# Side-chain swaps in a minibinder for a DUF541 protein

The target is a DUF541 domain-containing protein from Campylobacterales. Its site combines one face of a helix with neighboring strands and loops.

Target sequence: MKKHYLLFTCLPLSLFSYEVEFEKRFVKELKPDTLSTQIEITTKSNSIITVSKILNRFSKEIKSNNHVDIYFKNYLVYPLYKKDTNNLPKIISYLGKLQYKVSSNSASSLNSFIYSINQLKEKRQTSVELSSLSWKIKKSSEESAYELLRFQAIKWGNTYAKNLSVSLNTQCKIKAIKIKLNSNKADSSFTSFDKHDGFILPTFALENLALDALYSLDCK

Starting binder, 66 residues in three helices: DPSDEQLNLFALMLYMVMSRLEKSGKNSPENKKAIKEAEYLIRAIKDGKADKSIFNAAYKIIKRFQ

Every structure and outcome here is a computed view of the interface, not a laboratory measurement. Each trial makes swaps in the reference, the best binder so far. Residues belong to the binder unless identified as the target's.

## Trial 1

Problem: Is predicted binding preserved, improved, or reduced with asparagine in place of Leu12, glutamate in place of Tyr15 and methionine in place of Asn56?

Solution: Greatly reduced, so the reference stands. On helix 1, Leu12 originally rests against target Ala107, Leu110 and Asn111, and Tyr15 against target Ile114, while Asn56 on helix 3 only grazes target Ile200. The variant cannot be placed reliably. Polar groups probably suit this greasy patch poorly, though no swap is tested alone.

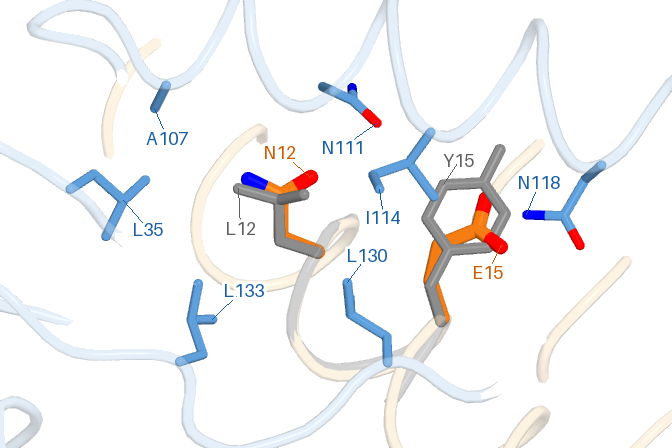
Asparagine in place of Leu12 and glutamate in place of Tyr15, overlaid on the earlier pose near target Ala107, Asn111 and Ile114, with old side chains gray, new ones orange and target residues blue. Here and below, any dashes link polar atoms that lie close in one sampled model; the description keeps to bonds found in a majority of the models.

## Trial 2

Problem: Predict how affinity shifts with histidine in place of Asn8 and tryptophan in place of Leu9.

Solution: Affinity is likely about unchanged, and neither swap is kept. His8 preserves the hydrogen bond to target Asn111. Trp9 keeps leucine's contacts with target Leu35, Trp135 and Pro202 and reaches others, including target Leu133 and Phe204. There seems to be room for a large ring, without evident benefit.

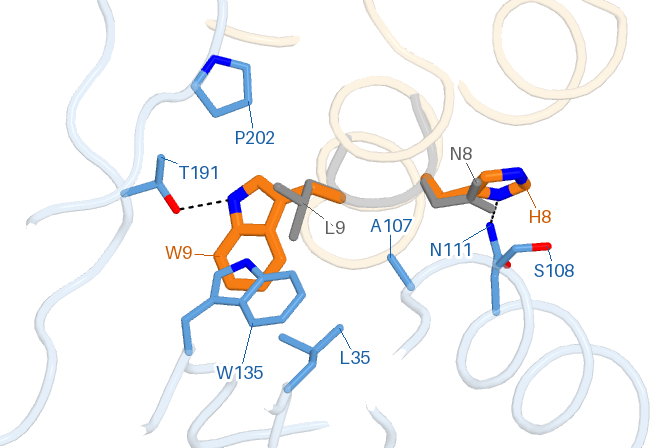
Tryptophan in place of Leu9 and histidine in place of Asn8, with target Leu35, Asn111, Trp135 and Pro202.

## Trial 3

Problem: Would glycine in place of Glu5 and alanine in place of Ser19 make the binder better?

Solution: Probably not; it looks worse and is set aside. Gly5 loses glutamate's packing against target Phe204, and Ala19 cannot make serine's hydrogen bond to the backbone of target Leu130. Either loss could matter, as could glycine's tendency to loosen a helix.

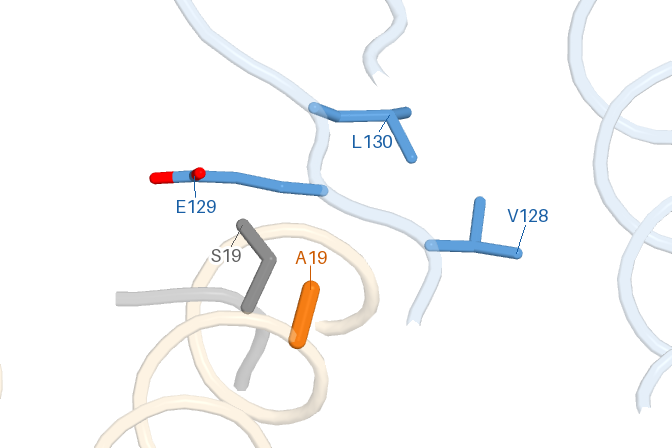
Alanine in place of Ser19, beside target Val128, Glu129 and Leu130.

## Trial 4

Problem: Does alanine in place of Asn8 reduce predicted affinity?

Solution: No, it raises it, and this variant becomes the reference. Ala8 gives up a hydrogen bond to target Asn111 but still nestles against target Ala107, Ser108 and Asn111. Nearby, Glu5 gains hydrogen bonds to target Ser106 and the backbone of target Ala107. A small, helix-favoring residue may help helix 1 settle.

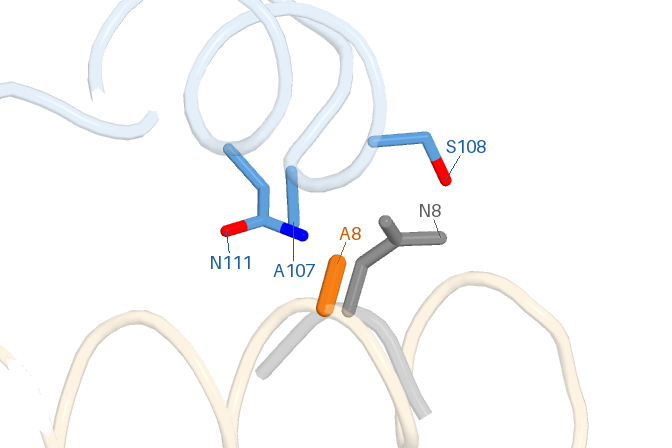
Alanine in place of Asn8, with target Ala107, Ser108 and Asn111.

## Trial 5

Problem: For glutamate in place of Asp4 and phenylalanine in place of Leu12, indicate the direction of any change in binding.

Solution: Downward: predicted binding deteriorates sharply, and the reference stays. Glu4 gains a hydrogen bond to target Ser108, and Phe12 adds target Leu35 and Leu133 to leucine's contacts. However, Glu5 loses its bonds to target Ser106 and Ala107. The larger ring may displace the helix, although its effect is not isolated.

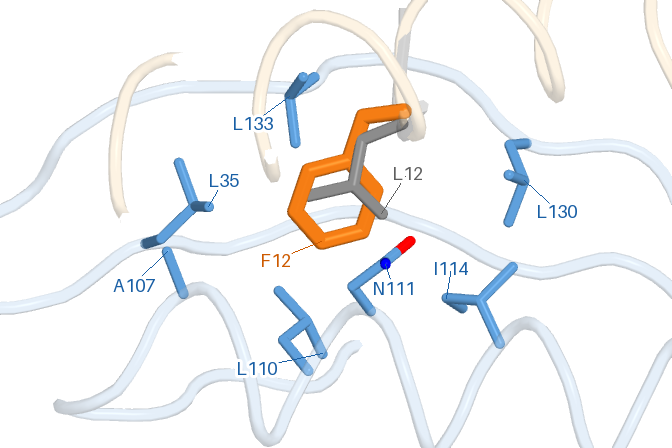
Phenylalanine in place of Leu12, among target Leu35, Leu110, Ile114 and Leu133.

## Trial 6

Problem: Determine whether a variant with glycine in place of Leu9 and alanine in place of Tyr15 retains, exceeds, or falls short of the reference's predicted binding.

Solution: It falls short and is dropped. Leu9 lies against target Ala107, Trp135 and Pro202, and Tyr15 against target Ile114 and Asn118. Their small replacements hardly reach the target, so lost nonpolar packing is a plausible cause.

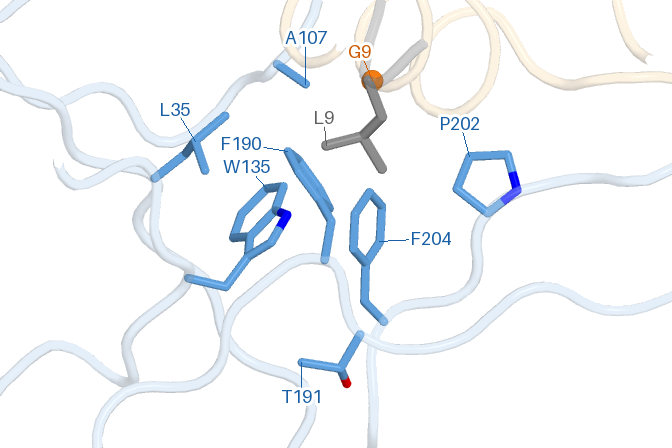
Glycine in place of Leu9, near target Ala107, Trp135, Phe190 and Pro202.

## Trial 7

Problem: Is predicted binding preserved, improved, or reduced with arginine in place of Glu5?

Solution: Reduced, so Glu5 stays. Glutamate bonds to target Ser106 and Ala107 at the start of a helix, where negative charge is generally welcome. Arginine instead meets target Trp135 and Phe204 and bonds to the backbone of target Pro32, bringing its charge close to target Lys31. Repulsion and the lost bonds probably outweigh these gains.

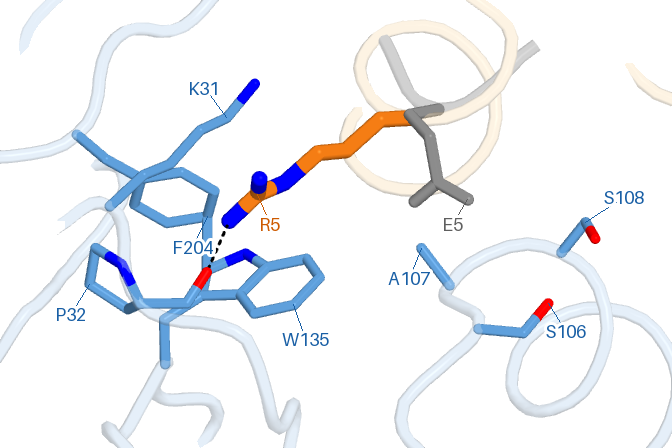
Arginine in place of Glu5, with target Lys31, Pro32, Ser106 and Ala107.

## Trial 8

Problem: Predict the direction in which isoleucine in place of Lys46 shifts affinity.

Solution: Downward; affinity likely drops, and the reference holds. From helix 2, Lys46 lies against target Tyr115, whereas isoleucine only brushes target Asn111. Glu5 also loses its bonds to target Ser106 and Ala107. The shorter, branched side chain may lack the reach to cover the tyrosine ring.

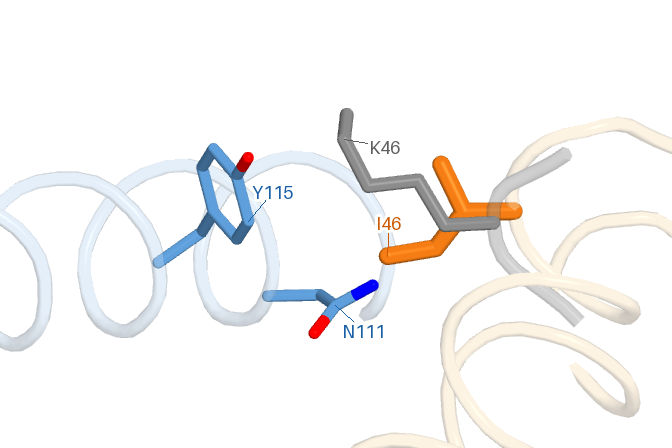
Isoleucine in place of Lys46, with target Asn111 and Tyr115.

## Trial 9

Problem: Would isoleucine in place of Ala8, glutamate in place of Leu12 and glutamine in place of Tyr59 make the binder better?

Solution: Probably not; it looks far worse and is discarded. No dependable bound arrangement emerges. In the reference, Ala8 sits against the target helix, Leu12 meets target Leu110 and Ile114, and Tyr59 covers target Phe193 and Ile200. Burying a charge at position 12 is a likely cost, but the other swaps may contribute.

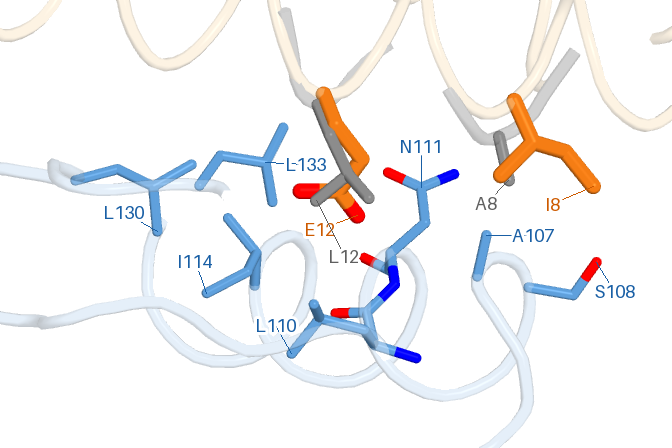
Glutamate in place of Leu12 and isoleucine in place of Ala8, overlaid on the earlier pose near target Ala107, Leu110 and Ile114.

## Trial 10

Problem: Do asparagine in place of Ala8, lysine in place of Ser24 and glutamine in place of Lys52 reduce predicted affinity?

Solution: No, they leave it about as is, and none is kept. Asn8 regains its bond to target Asn111 while Glu5 loses its bond to target Ser106. Position 24 makes no lasting contact either way, and Gln52 keeps target Phe199 but loses target Gly198. The contacts do not explain why undoing trial 4 costs nothing evident here.

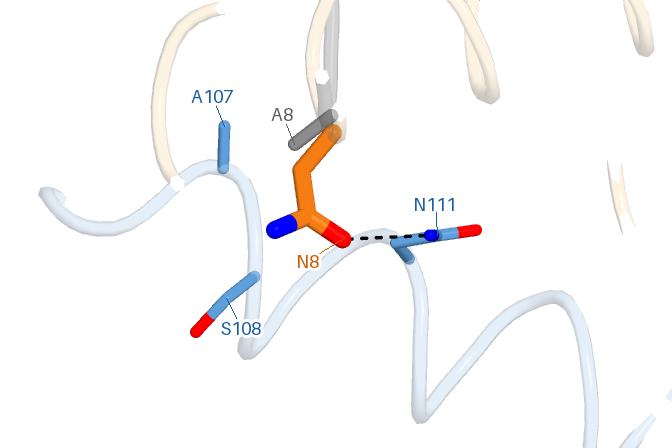
Asparagine in place of Ala8, with target Ala107, Ser108 and Asn111.

## Trial 11

Problem: For glutamine in place of Met16 and aspartate in place of Asn56, indicate the direction of any change in binding.

Solution: Upward: predicted binding improves, and both swaps enter the reference. Met16 simply lies against target Leu130, Ser131 and Leu133, whereas Gln16 hydrogen-bonds to the backbone of target Ser132 and Leu133. Glu5 also gains a bond to target Ser108. Position 56 remains peripheral, so the amide's pairing with exposed backbone is the likelier, though unisolated, explanation.

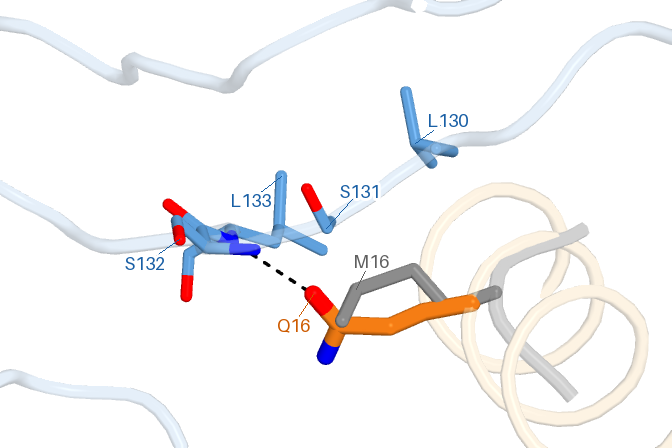
Glutamine in place of Met16, along target Leu130, Ser131, Ser132 and Leu133.

## Trial 12

Problem: With histidine in place of Glu5, proline in place of Ala8 and phenylalanine in place of Tyr15, does the binder retain, exceed, or fall short of the reference's predicted binding?

Solution: It falls short, leaving the reference intact. His5 loses glutamate's hydrogen bonds to target Ser106, Ala107 and Ser108. Pro8 keeps alanine's contacts but may strain helix 1. Phe15 adds target Asn118 and Leu130 to the contact with target Ile114, so the other swaps seem more suspect.

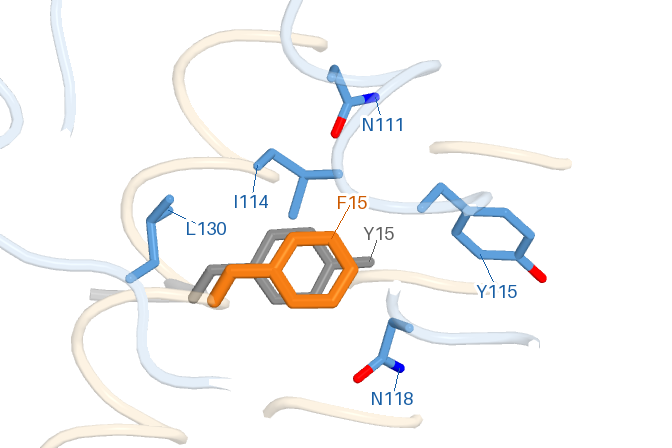
Phenylalanine in place of Tyr15, with target Ile114, Asn118 and Leu130.

## Trial 13

Problem: Is predicted binding preserved, improved, or reduced with lysine in place of Tyr59?

Solution: Roughly preserved, and the reference keeps Tyr59. On helix 3, tyrosine contacts target Phe193 and Ile200, while lysine leans on target Phe199. Its long hydrocarbon stem may supply comparable packing.

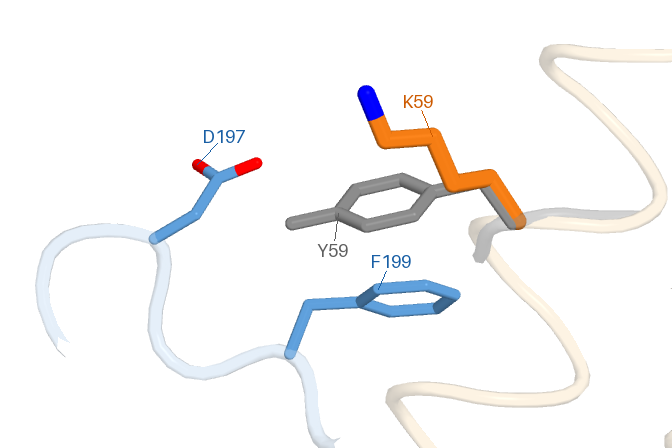
Lysine in place of Tyr59, with the old binder overlaid on the new pose near target Asp197 and Phe199.

## Trial 14

Problem: Predict how affinity shifts with serine in place of Ala11, tyrosine in place of Lys46 and tyrosine in place of Phe55.

Solution: Upward; affinity likely rises, and all three join the reference. Ser11 hydrogen-bonds to target Asn111, which alanine scarcely reaches. Tyr46 and Tyr55 maintain contact with target Tyr115 and Phe199, respectively. Target Tyr115 also gains packing from Ile42 and a hydrogen bond from Arg43. Closer engagement of helix 2 may help, but no single swap can be credited.

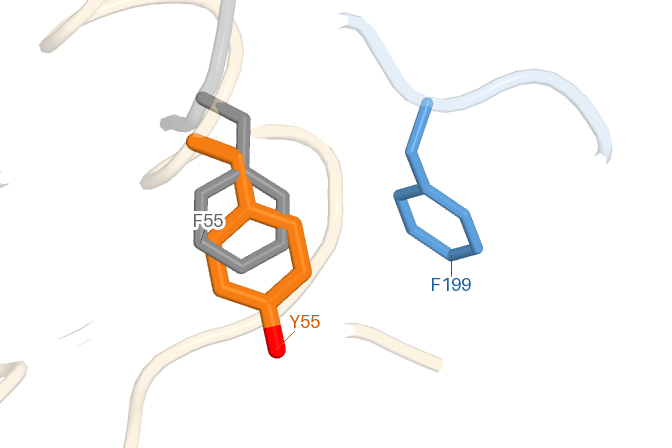
Tyrosine in place of Phe55, beside target Phe199.

## Trial 15

Problem: Would glutamate in place of Asp1, asparagine in place of Pro2 and lysine in place of Arg43 make the binder better?

Solution: Probably not; it looks about unchanged and is not adopted. The binder's opening loop loses contact with target Phe199 and Leu201, and Lys43 lacks arginine's hydrogen bond to target Tyr115. These contacts appear dispensable.

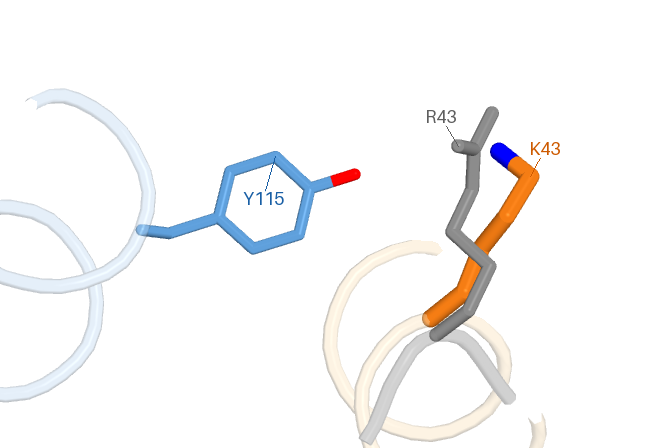
Lysine in place of Arg43, beside target Tyr115.

## What this target wants

The best design comes from trial 14 and is predicted to bind far better than the start. It carries Ala8, Ser11, Gln16, Tyr46, Tyr55 and Asp56.

Final sequence: DPSDEQLALFSLMLYQVMSRLEKSGKNSPENKKAIKEAEYLIRAIYDGKADKSIYDAAYKIIKRFQ

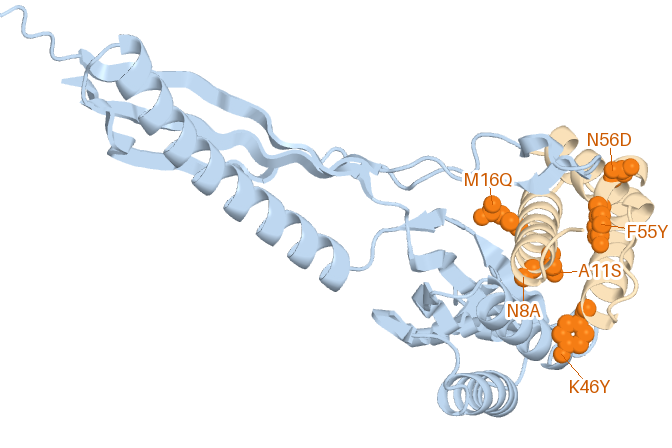
The final complex, with the target pale blue, the binder pale orange and side chains that differ from the start as orange spheres.

The predictions favor an interface carried by helix 1. Its nonpolar center has leucine at 12 against target Leu110 and Ile114, a large hydrophobe at 9 against target Trp135, and an aromatic ring at 15. Around these, they favor small alanine at 8 and well-placed hydrogen bonds: Glu5 to the start of the target helix, Ser11 to target Asn111, and Gln16 and Ser19 to the target backbone between Leu130 and Leu133. On helix 2, position 46 does best with a long or aromatic side chain that reaches target Tyr115. The opening loop and positions 43, 52 and 59 look more forgiving.

The predictions disfavor arginine at 5 and isoleucine at 46. Less certainly, because these swaps come in combinations, they also disfavor polar or bulkier residues at 12, small ones at 9 and 15, and glycine or proline within helix 1.